Designing a nanobody against a bacterial polymer-forming cytoskeletal protein

The starting design is a 115-residue nanobody that sits against strands and loops of a bacterial polymer-forming cytoskeletal protein, using its three binding loops (CDRs) and part of its framework. All structures and binding effects here are computed, not measured.

Target sequence: MDAAAHIGPSIHIRGDISAQEPLTIAGHVTGTIDVSGHPLIVTDSAQVAADIIAHTIVIGGSVNGHLTADGRIVLHKTATFEGNLSAPSVSVDDGALLQGRLEIAGRR

Starting binder: QVQLQESGGGLVQPGGSLRLSCAASGSISSFLLMGWYRQPPGKQREWVATIWNDGDLNYADSVKGRFAISRDNAKNTVYLQMNDLKPEDTAVYYCNALSYIRVSWGQGTQVTVSS

Structure prediction before any mutation:
């Protein structure tokens, strides 16, 4: 058990989430997620239909939406993603499912 | 679960240097990244530096050129070398680590930059 902000697997949120710290999501989120300047972890149990802004996005679960990172987006082998990714760096582990548009551009 | 413990904080004059250490109770090679955050008095915790498992390094603009993050996998330790310290660098410094499923935090070490 850690002291970081997290949304447990039984939690369902419809709305907008903002945080100024690392956030872990293991539950269900629909809406928007803004953790600008910080990492977001979407664990393998999570189902997220949201537009996301973060520094780093680590995906192990199911994500649908527009993801914007000013650092790195990492899709773990368990990840399923559909939508658009925009980041200077995208890492896709073997086994991840990715469908959609990738825009990989250098950091300014 | 791996536990993180910071050390090396203290009182230092402006322009001085400190090296922080973050010792892990187990292997750090399994983390996707490790890093440092700091919490200035009366403010929210803010990101300082990151070292990725592939060796890539990232720094907040406010510390670029003055701070250097590094690690020693054999000692399961991450370091933050802080040079040219300023009063604005006064904060509790926290080590963290990210895996694919969780964020782990240390307990923090106080750094005070004051004349």
């Amino acid at each position: 058990m850690d002291a970081a902000a997290h949304i447990g697997p039984s939690i369902h949120i419809r709305g907008d989430i903002s945080a100024q710290e690392p956030l872990t999501i293991a539950g269900h989120v629909t809406g928007t997620i803004d953790v600008s300047g910080h990492p977001l972890i979407v664990t393998d149990s999570a189902q997220v239909a949201a537009d996301i802004i973060a520094h780093t996005i680590v995906i192990g679960g199911s994500v649908n939406g527009h993801l914007t990172a000013d650092g790195r987006i990492v899709l773990h082998k368990t990840a399923t993603f559909e939508g658009n990714l925009s980041a200077p760096s995208v890492s896709v582990d073997d086994g991840a499912l990715l469908q959609g548009r990738l825009e990989i551009a250098g950091r300014r | 679960q791996v536990q993180l413990q910071e050390s090396g904080g203290g009182l230092v004059q402006p322009g001085g240097s400190l090296r922080l250490s973050c010792a892990a109770s187990g292997s750090i090679s399994s983390f996707l990244l490790m890093g440092w955050y700091r919490q200035p008095p009366g403010k929210q915790r803010e990101w300082v530096a990151t070292i990725w498992n592939d060796g890539d390094l990232n720094y907040a603009d406010s510390v670029k050129g003055r701070f250097a993050i590094s690690r020693d996998n054999a000692k399961n330790t991450v370091y933050l070398q802080m040079n040219d310290l300023k009063p604005e660098d006064t904060a509790v410094y926290y080590c963290n680590a990210l895996s694919y499923i969780r964020v782990s935090w240390g307990q923090g070490t106080q750094v005070t930059v004051s004349s």

Numbering is sequential along each chain and follows no antibody scheme. In CDR1, binder L32 rests on target V58. In CDR2, binder W52 lies against target T56 and R72, while binder D54 and D56 form salt bridges with that arginine. In CDR3, binder L98 meets target P39 and I41, binder V103 meets target A4 and P22, and binder Y100 contacts target V58 and H76 and hydrogen-bonds to target D93. From the framework, binder Y37 and W105 touch target P22, and binder Q44 touches target Q20.

Each mutant is made from the best binder so far, the incumbent, and compared with it.

1. What consequence does L33F have for binding? Prediction: Binding becomes weaker. Binder L33, in CDR1, has no steady contact with the target, and with phenylalanine there the binder cannot be placed reliably. The ring may be hard to fit in these surroundings, but no lost contact explains the result.

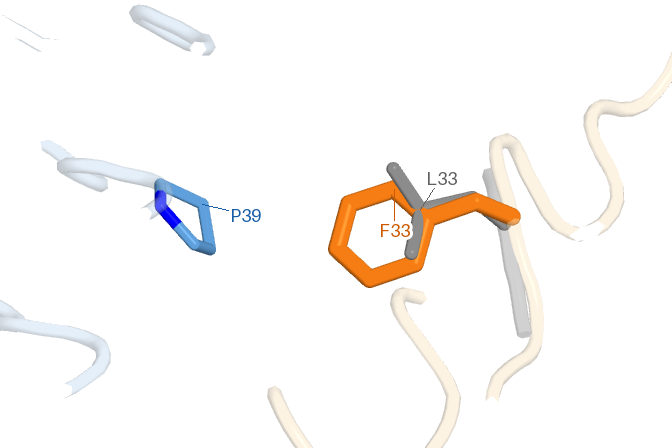
L33F is shown with target P39, with the old side chain in gray, the new one in orange and the target residue in blue. Each close-up shows one of several predicted models, with close polar atoms joined by dashes; some don't hold up in repeat predictions, and the text doesn't count them.

2. Does the S99F mutant outperform the incumbent at binding? Prediction: No, it underperforms by a wide margin. Binder S99, in CDR3, only grazes target I41, and the mutant has no dependable binding position. A bulky ring may disturb the loop between binder L98 and Y100. The starting design stays.

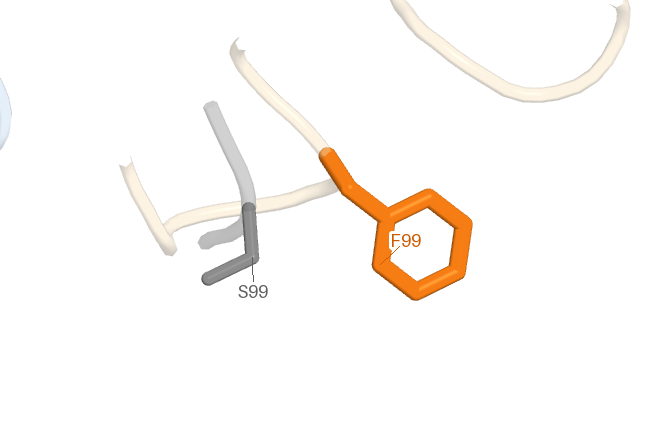
S99F is shown with no target residue close enough to be drawn.

3. After I101E, does the binder attach better than before? Prediction: Yes, it attaches better. Binder I101, in CDR3, only brushes target T24, I41 and T43, whereas glutamate settles against T43. A polar side chain may suit that threonine well enough to offset the like charge of nearby target D44. I101E is carried forward.

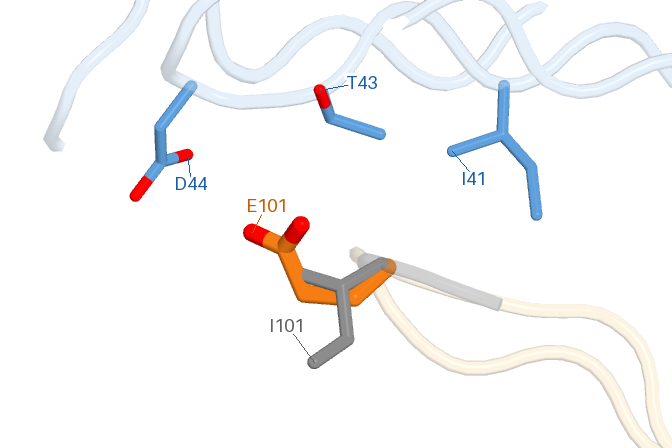
I101E is shown with target I41, T43 and D44.

4. Does the binder bind better with L33F/G55D/R102G? Prediction: Yes, better. Binder L33 skims target T56 in the incumbent, while F33 rests on target P39 and T56. Binder position 55, in CDR2, has no steady contact either way, and position 102, in CDR3, stays at the edge of target T24 and I41. Binder Y100 gains target V74, and binder V103 loses its hold on target P22. Since L33F alone fares worse in the starting design, its effect may depend on the surrounding residues, and no single change can take the credit. All three are kept.

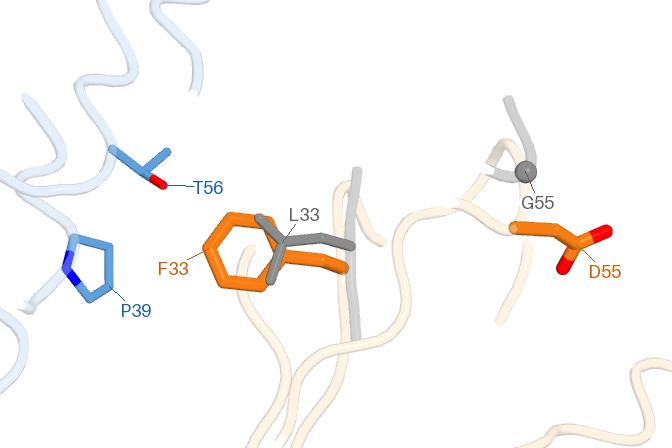
L33F and G55D are shown with target P39 and T56.

5. What does E101D do to binding? Prediction: Binding is essentially unchanged. In this comparison, both acids at binder position 101 make only glancing contact with target T24 and T43. Side-chain length seems to matter little at so loose a contact. The incumbent keeps E101.

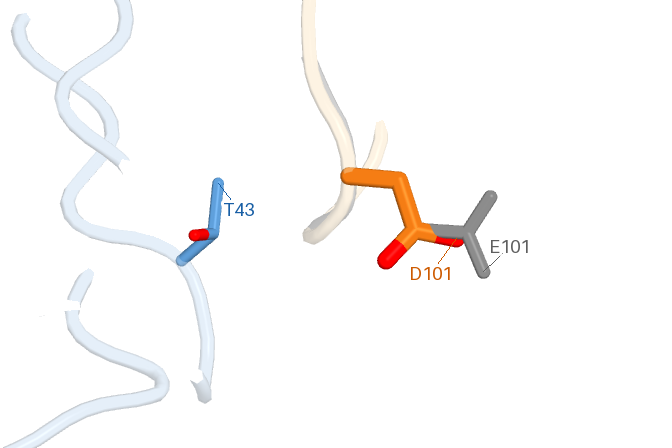
E101D is shown with target T43.

6. Does the L98Y mutant outperform the incumbent? Prediction: Yes, by a wide margin. Tyrosine at this CDR3 position keeps leucine's contacts with target P39 and I41 and also reaches target P22. Aromatic rings often pair well with proline, so fuller coverage of this nonpolar patch is a likely reason. L98Y joins the incumbent.

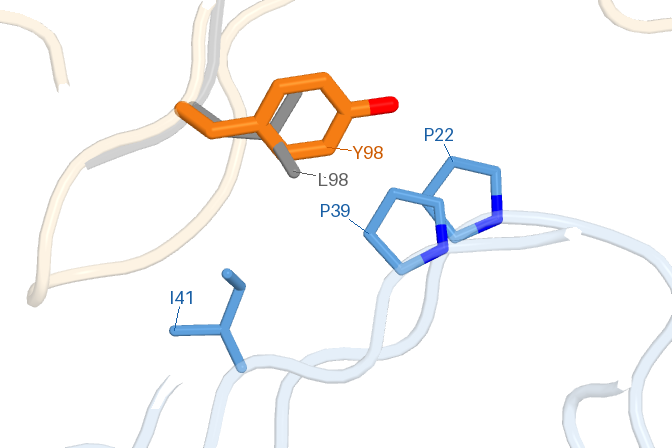
L98Y is shown with target P22, P39 and I41.

7. After W52A, does the binder attach better than before? Prediction: No, it attaches far less well. Binder W52 spreads across target T56, R72 and V74, and with alanine no convincing bound arrangement emerges. A methyl group probably cannot replace the broad surface that tryptophan gives CDR2. The incumbent stands.

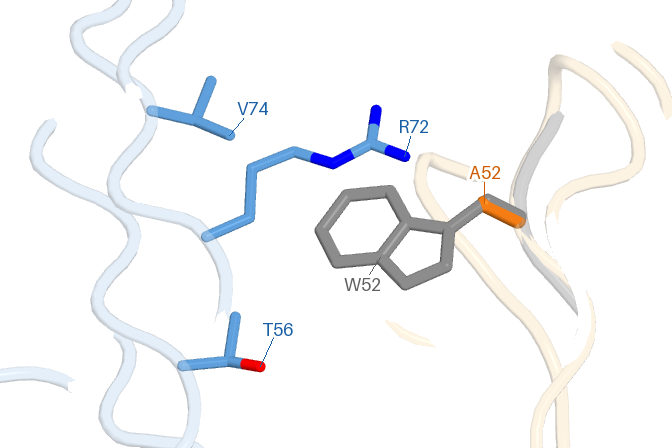
W52A is shown with target T56, R72 and V74, with the mutant laid onto the earlier design's pose.

8. Does the binder bind better with L32P/F33A/Y98I? Prediction: No, far worse. In CDR1, binder P32 gives up target V58, and binder A33 gives up target P39 and T56. Binder I98 holds target P39 and I41 but misses P22. Binder Y37 also loses its packing and hydrogen bond with target H38. Reduced nonpolar coverage probably matters, though the loss cannot be assigned to one change. None is kept.

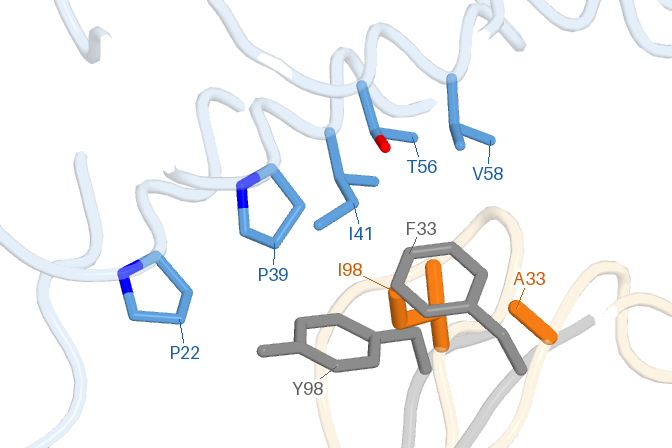
Y98I and F33A are shown with target P22, P39, I41, T56 and V58.

9. What consequence does D56Y have for binding? Prediction: None to speak of. Binder D56, in CDR2, forms a salt bridge with target R72, and tyrosine lies against that arginine instead. Contact with the ring may make up for the lost charge pair. The incumbent retains D56.

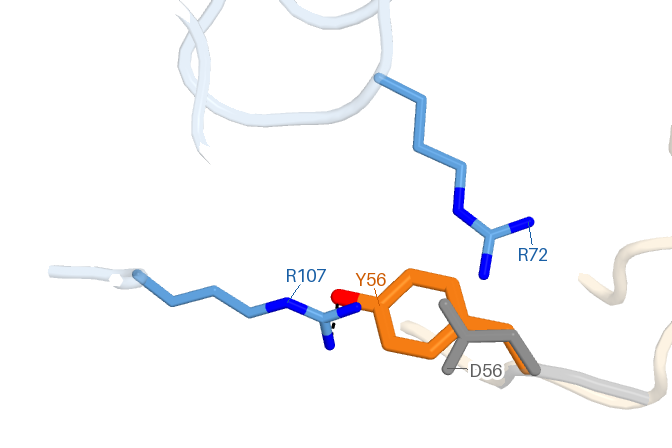
D56Y is shown with target R72 and R107.

10. Does the L32N/F33L/Y98I mutant outperform the incumbent? Prediction: No, it falls far short. Binder N32 only skims target V58 and V74, where leucine sits firmly on V58. Binder L33 loses target P39 and merely brushes target T56 and V58, while binder I98 loses target P22. Binder Y37 parts from target H38 and binder Y100 from target V58, although binder V103 gains target I41. Together the changes seem to loosen both CDR1 and CDR3, and they are dropped.

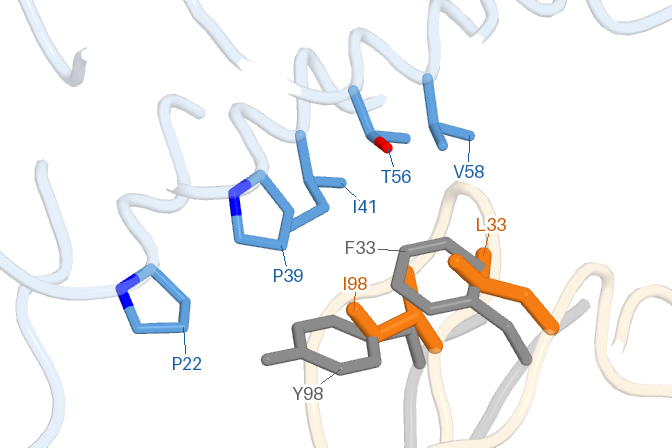
Y98I and F33L are shown with target P22, P39, I41, T56 and V58.

11. After V103N, does the binder attach better than before? Prediction: No, it attaches less well. Binder V103, in CDR3, lightly touches target A4 and T24, and asparagine does the same while also grazing target P22. These faint contacts do not explain the decline, though an amide may be poorly suited to partly nonpolar surroundings. Valine stays.

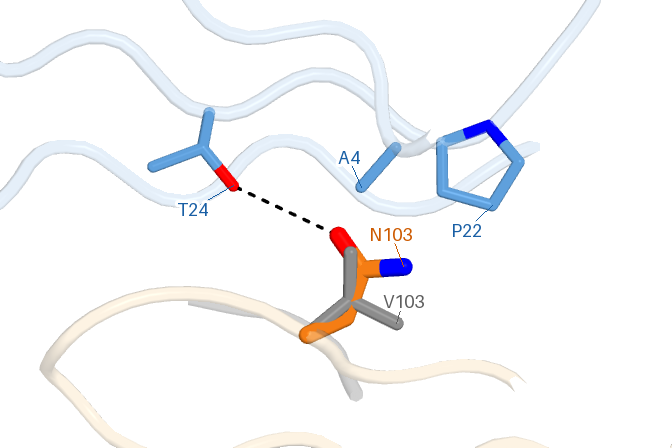
V103N is shown with target A4, P22 and T24.

12. Does the binder bind better with D56W? Prediction: No, about the same. The salt bridge from binder D56 to target R72 gives way to tryptophan contacts with target G71 and R72. As with tyrosine, aromatic surface seems a fair exchange for charge. The incumbent is unchanged.

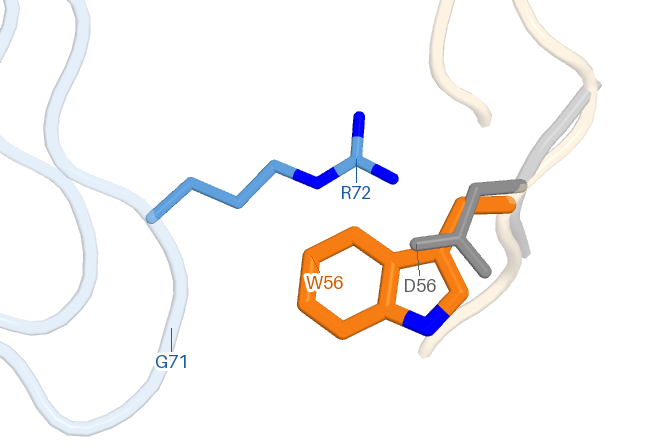
D56W is shown with target G71 and R72.

13. What effect does F33Y have on binding? Prediction: Binding becomes much weaker. Binder F33 nestles against target P39 and T56, but the tyrosine mutant cannot be placed with confidence. The only addition is a hydroxyl, which may lack room or a hydrogen-bond partner. Phenylalanine remains.

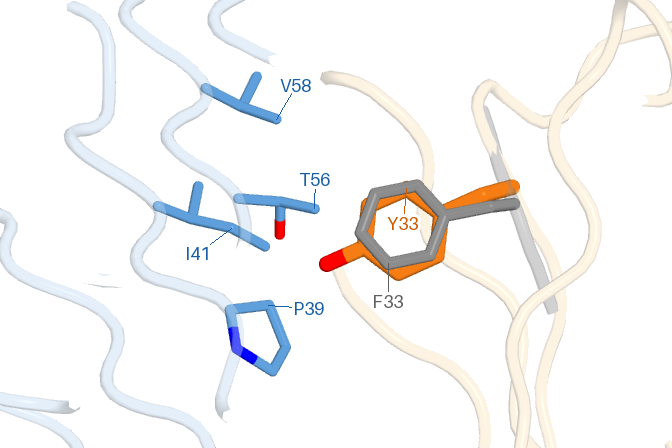
F33Y is shown with target P39, I41, T56 and V58.

14. Does the N58R/Y98R/G102L mutant outperform the incumbent? Prediction: No, it underperforms badly. In the incumbent, binder N58 in CDR2 grazes target H55, binder G102 grazes target T24 and I41, and binder Y98 covers target P22, P39 and I41. The mutant has no reliable bound position. Putting a charge on that nonpolar patch is a plausible cause, but the other changes may contribute. None is carried forward.

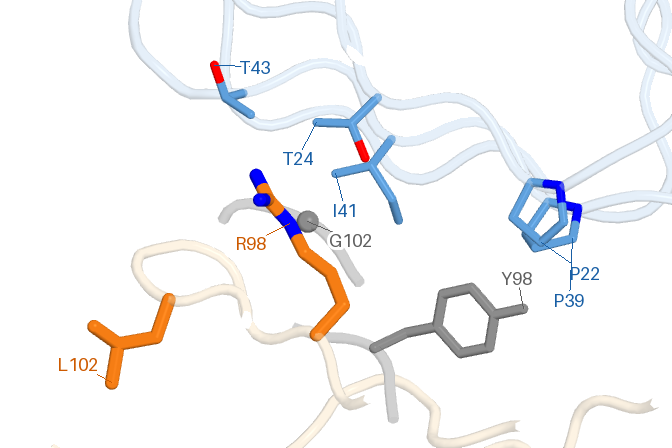
Y98R and G102L are shown with target P22, T24, P39, I41 and T43.

15. After F33L/D56E/Y100F, does the binder attach better than before? Prediction: No, it attaches far less well. The changes remove the ring that meets target P39 and T56, lengthen the acid paired with target R72, and delete the hydroxyl with which binder Y100 can bond to target D93. The mutant's placement is too uncertain to show new contacts, and the three effects cannot be separated. The incumbent holds.

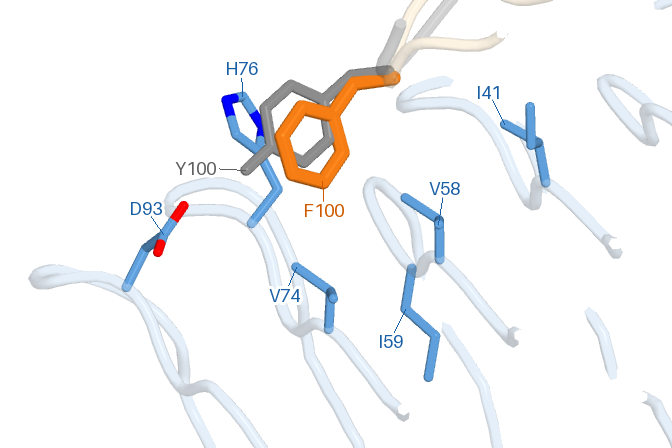
Y100F is shown with target I41, V58, I59, V74, H76 and D93.

16. Does the binder bind better with W52E? Prediction: No, far worse. In place of tryptophan's contacts with target T56, R72 and V74, binder E52 touches target P39, hydrogen-bonds to target T56 and forms a salt bridge with target R72. The binder shifts: its F33 gains target I41, and its Y37 and W47 engage target E21. Meanwhile binder L32, F33 and Y37 lose target V58, T56 and P22, respectively. The new polar bonds apparently cannot repay the lost packing, and tryptophan stays.

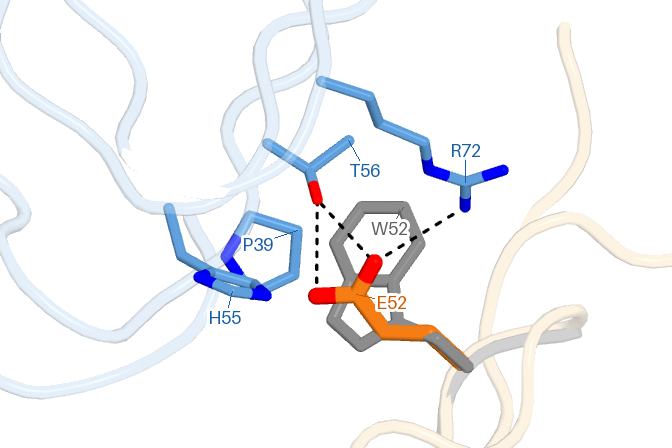
W52E is shown with target P39, H55, T56 and R72, with the old binder laid onto the new pose.

The best design overall is mutant 6, which carries L33F/G55D/L98Y/I101E/R102G. It is predicted to bind far better than the starting design, and its interface is modelled with confidence.

Final binder: QVQLQESGGGLVQPGGSLRLSCAASGSISSFLFMGWYRQPPGKQREWVATIWNDDDLNYADSVKGRFAISRDNAKNTVYLQMNDLKPEDTAVYYCNAYSYEGVSWGQGTQVTVSS

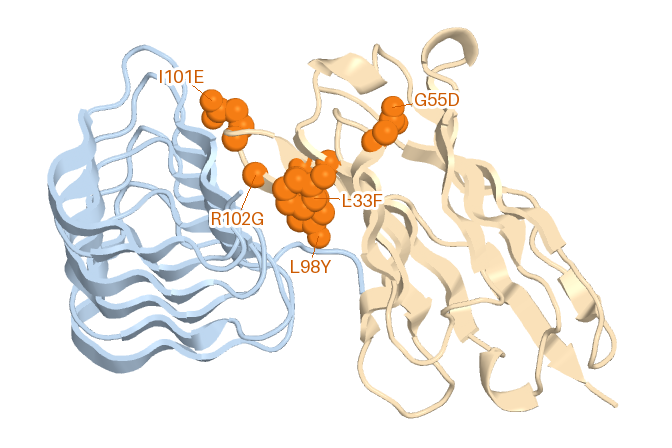
The whole final complex is shown with the target in pale blue, the binder in pale orange and the side chains that differ from the start as orange spheres.

Against this target, the predictions favor an interface carried largely by aromatic side chains. The clearest cases are tyrosine at binder position 98, spanning target P22, P39 and I41, and tryptophan at binder position 52, across target T56, R72 and V74. Binder F33 suits target P39 and T56 in the final design, but is unfavorable as a lone change to the start. Binder L32 on target V58 and binder Y100, bonded to target D93, also look worth keeping, though neither is changed alone. Binder Y37 and W105 add framework contacts around target P22.

Near target R72, the favored design has acids at binder positions 54 and 56, although tyrosine or tryptophan does about as well at 56. At binder position 101, near target T43, glutamate is favored over isoleucine, and aspartate does about as well as glutamate. The predictions disfavor alanine or glutamate at binder position 52, tyrosine at 33, phenylalanine at 99 and asparagine at 103, as well as combined changes that strip the rings from binder positions 33 and 98.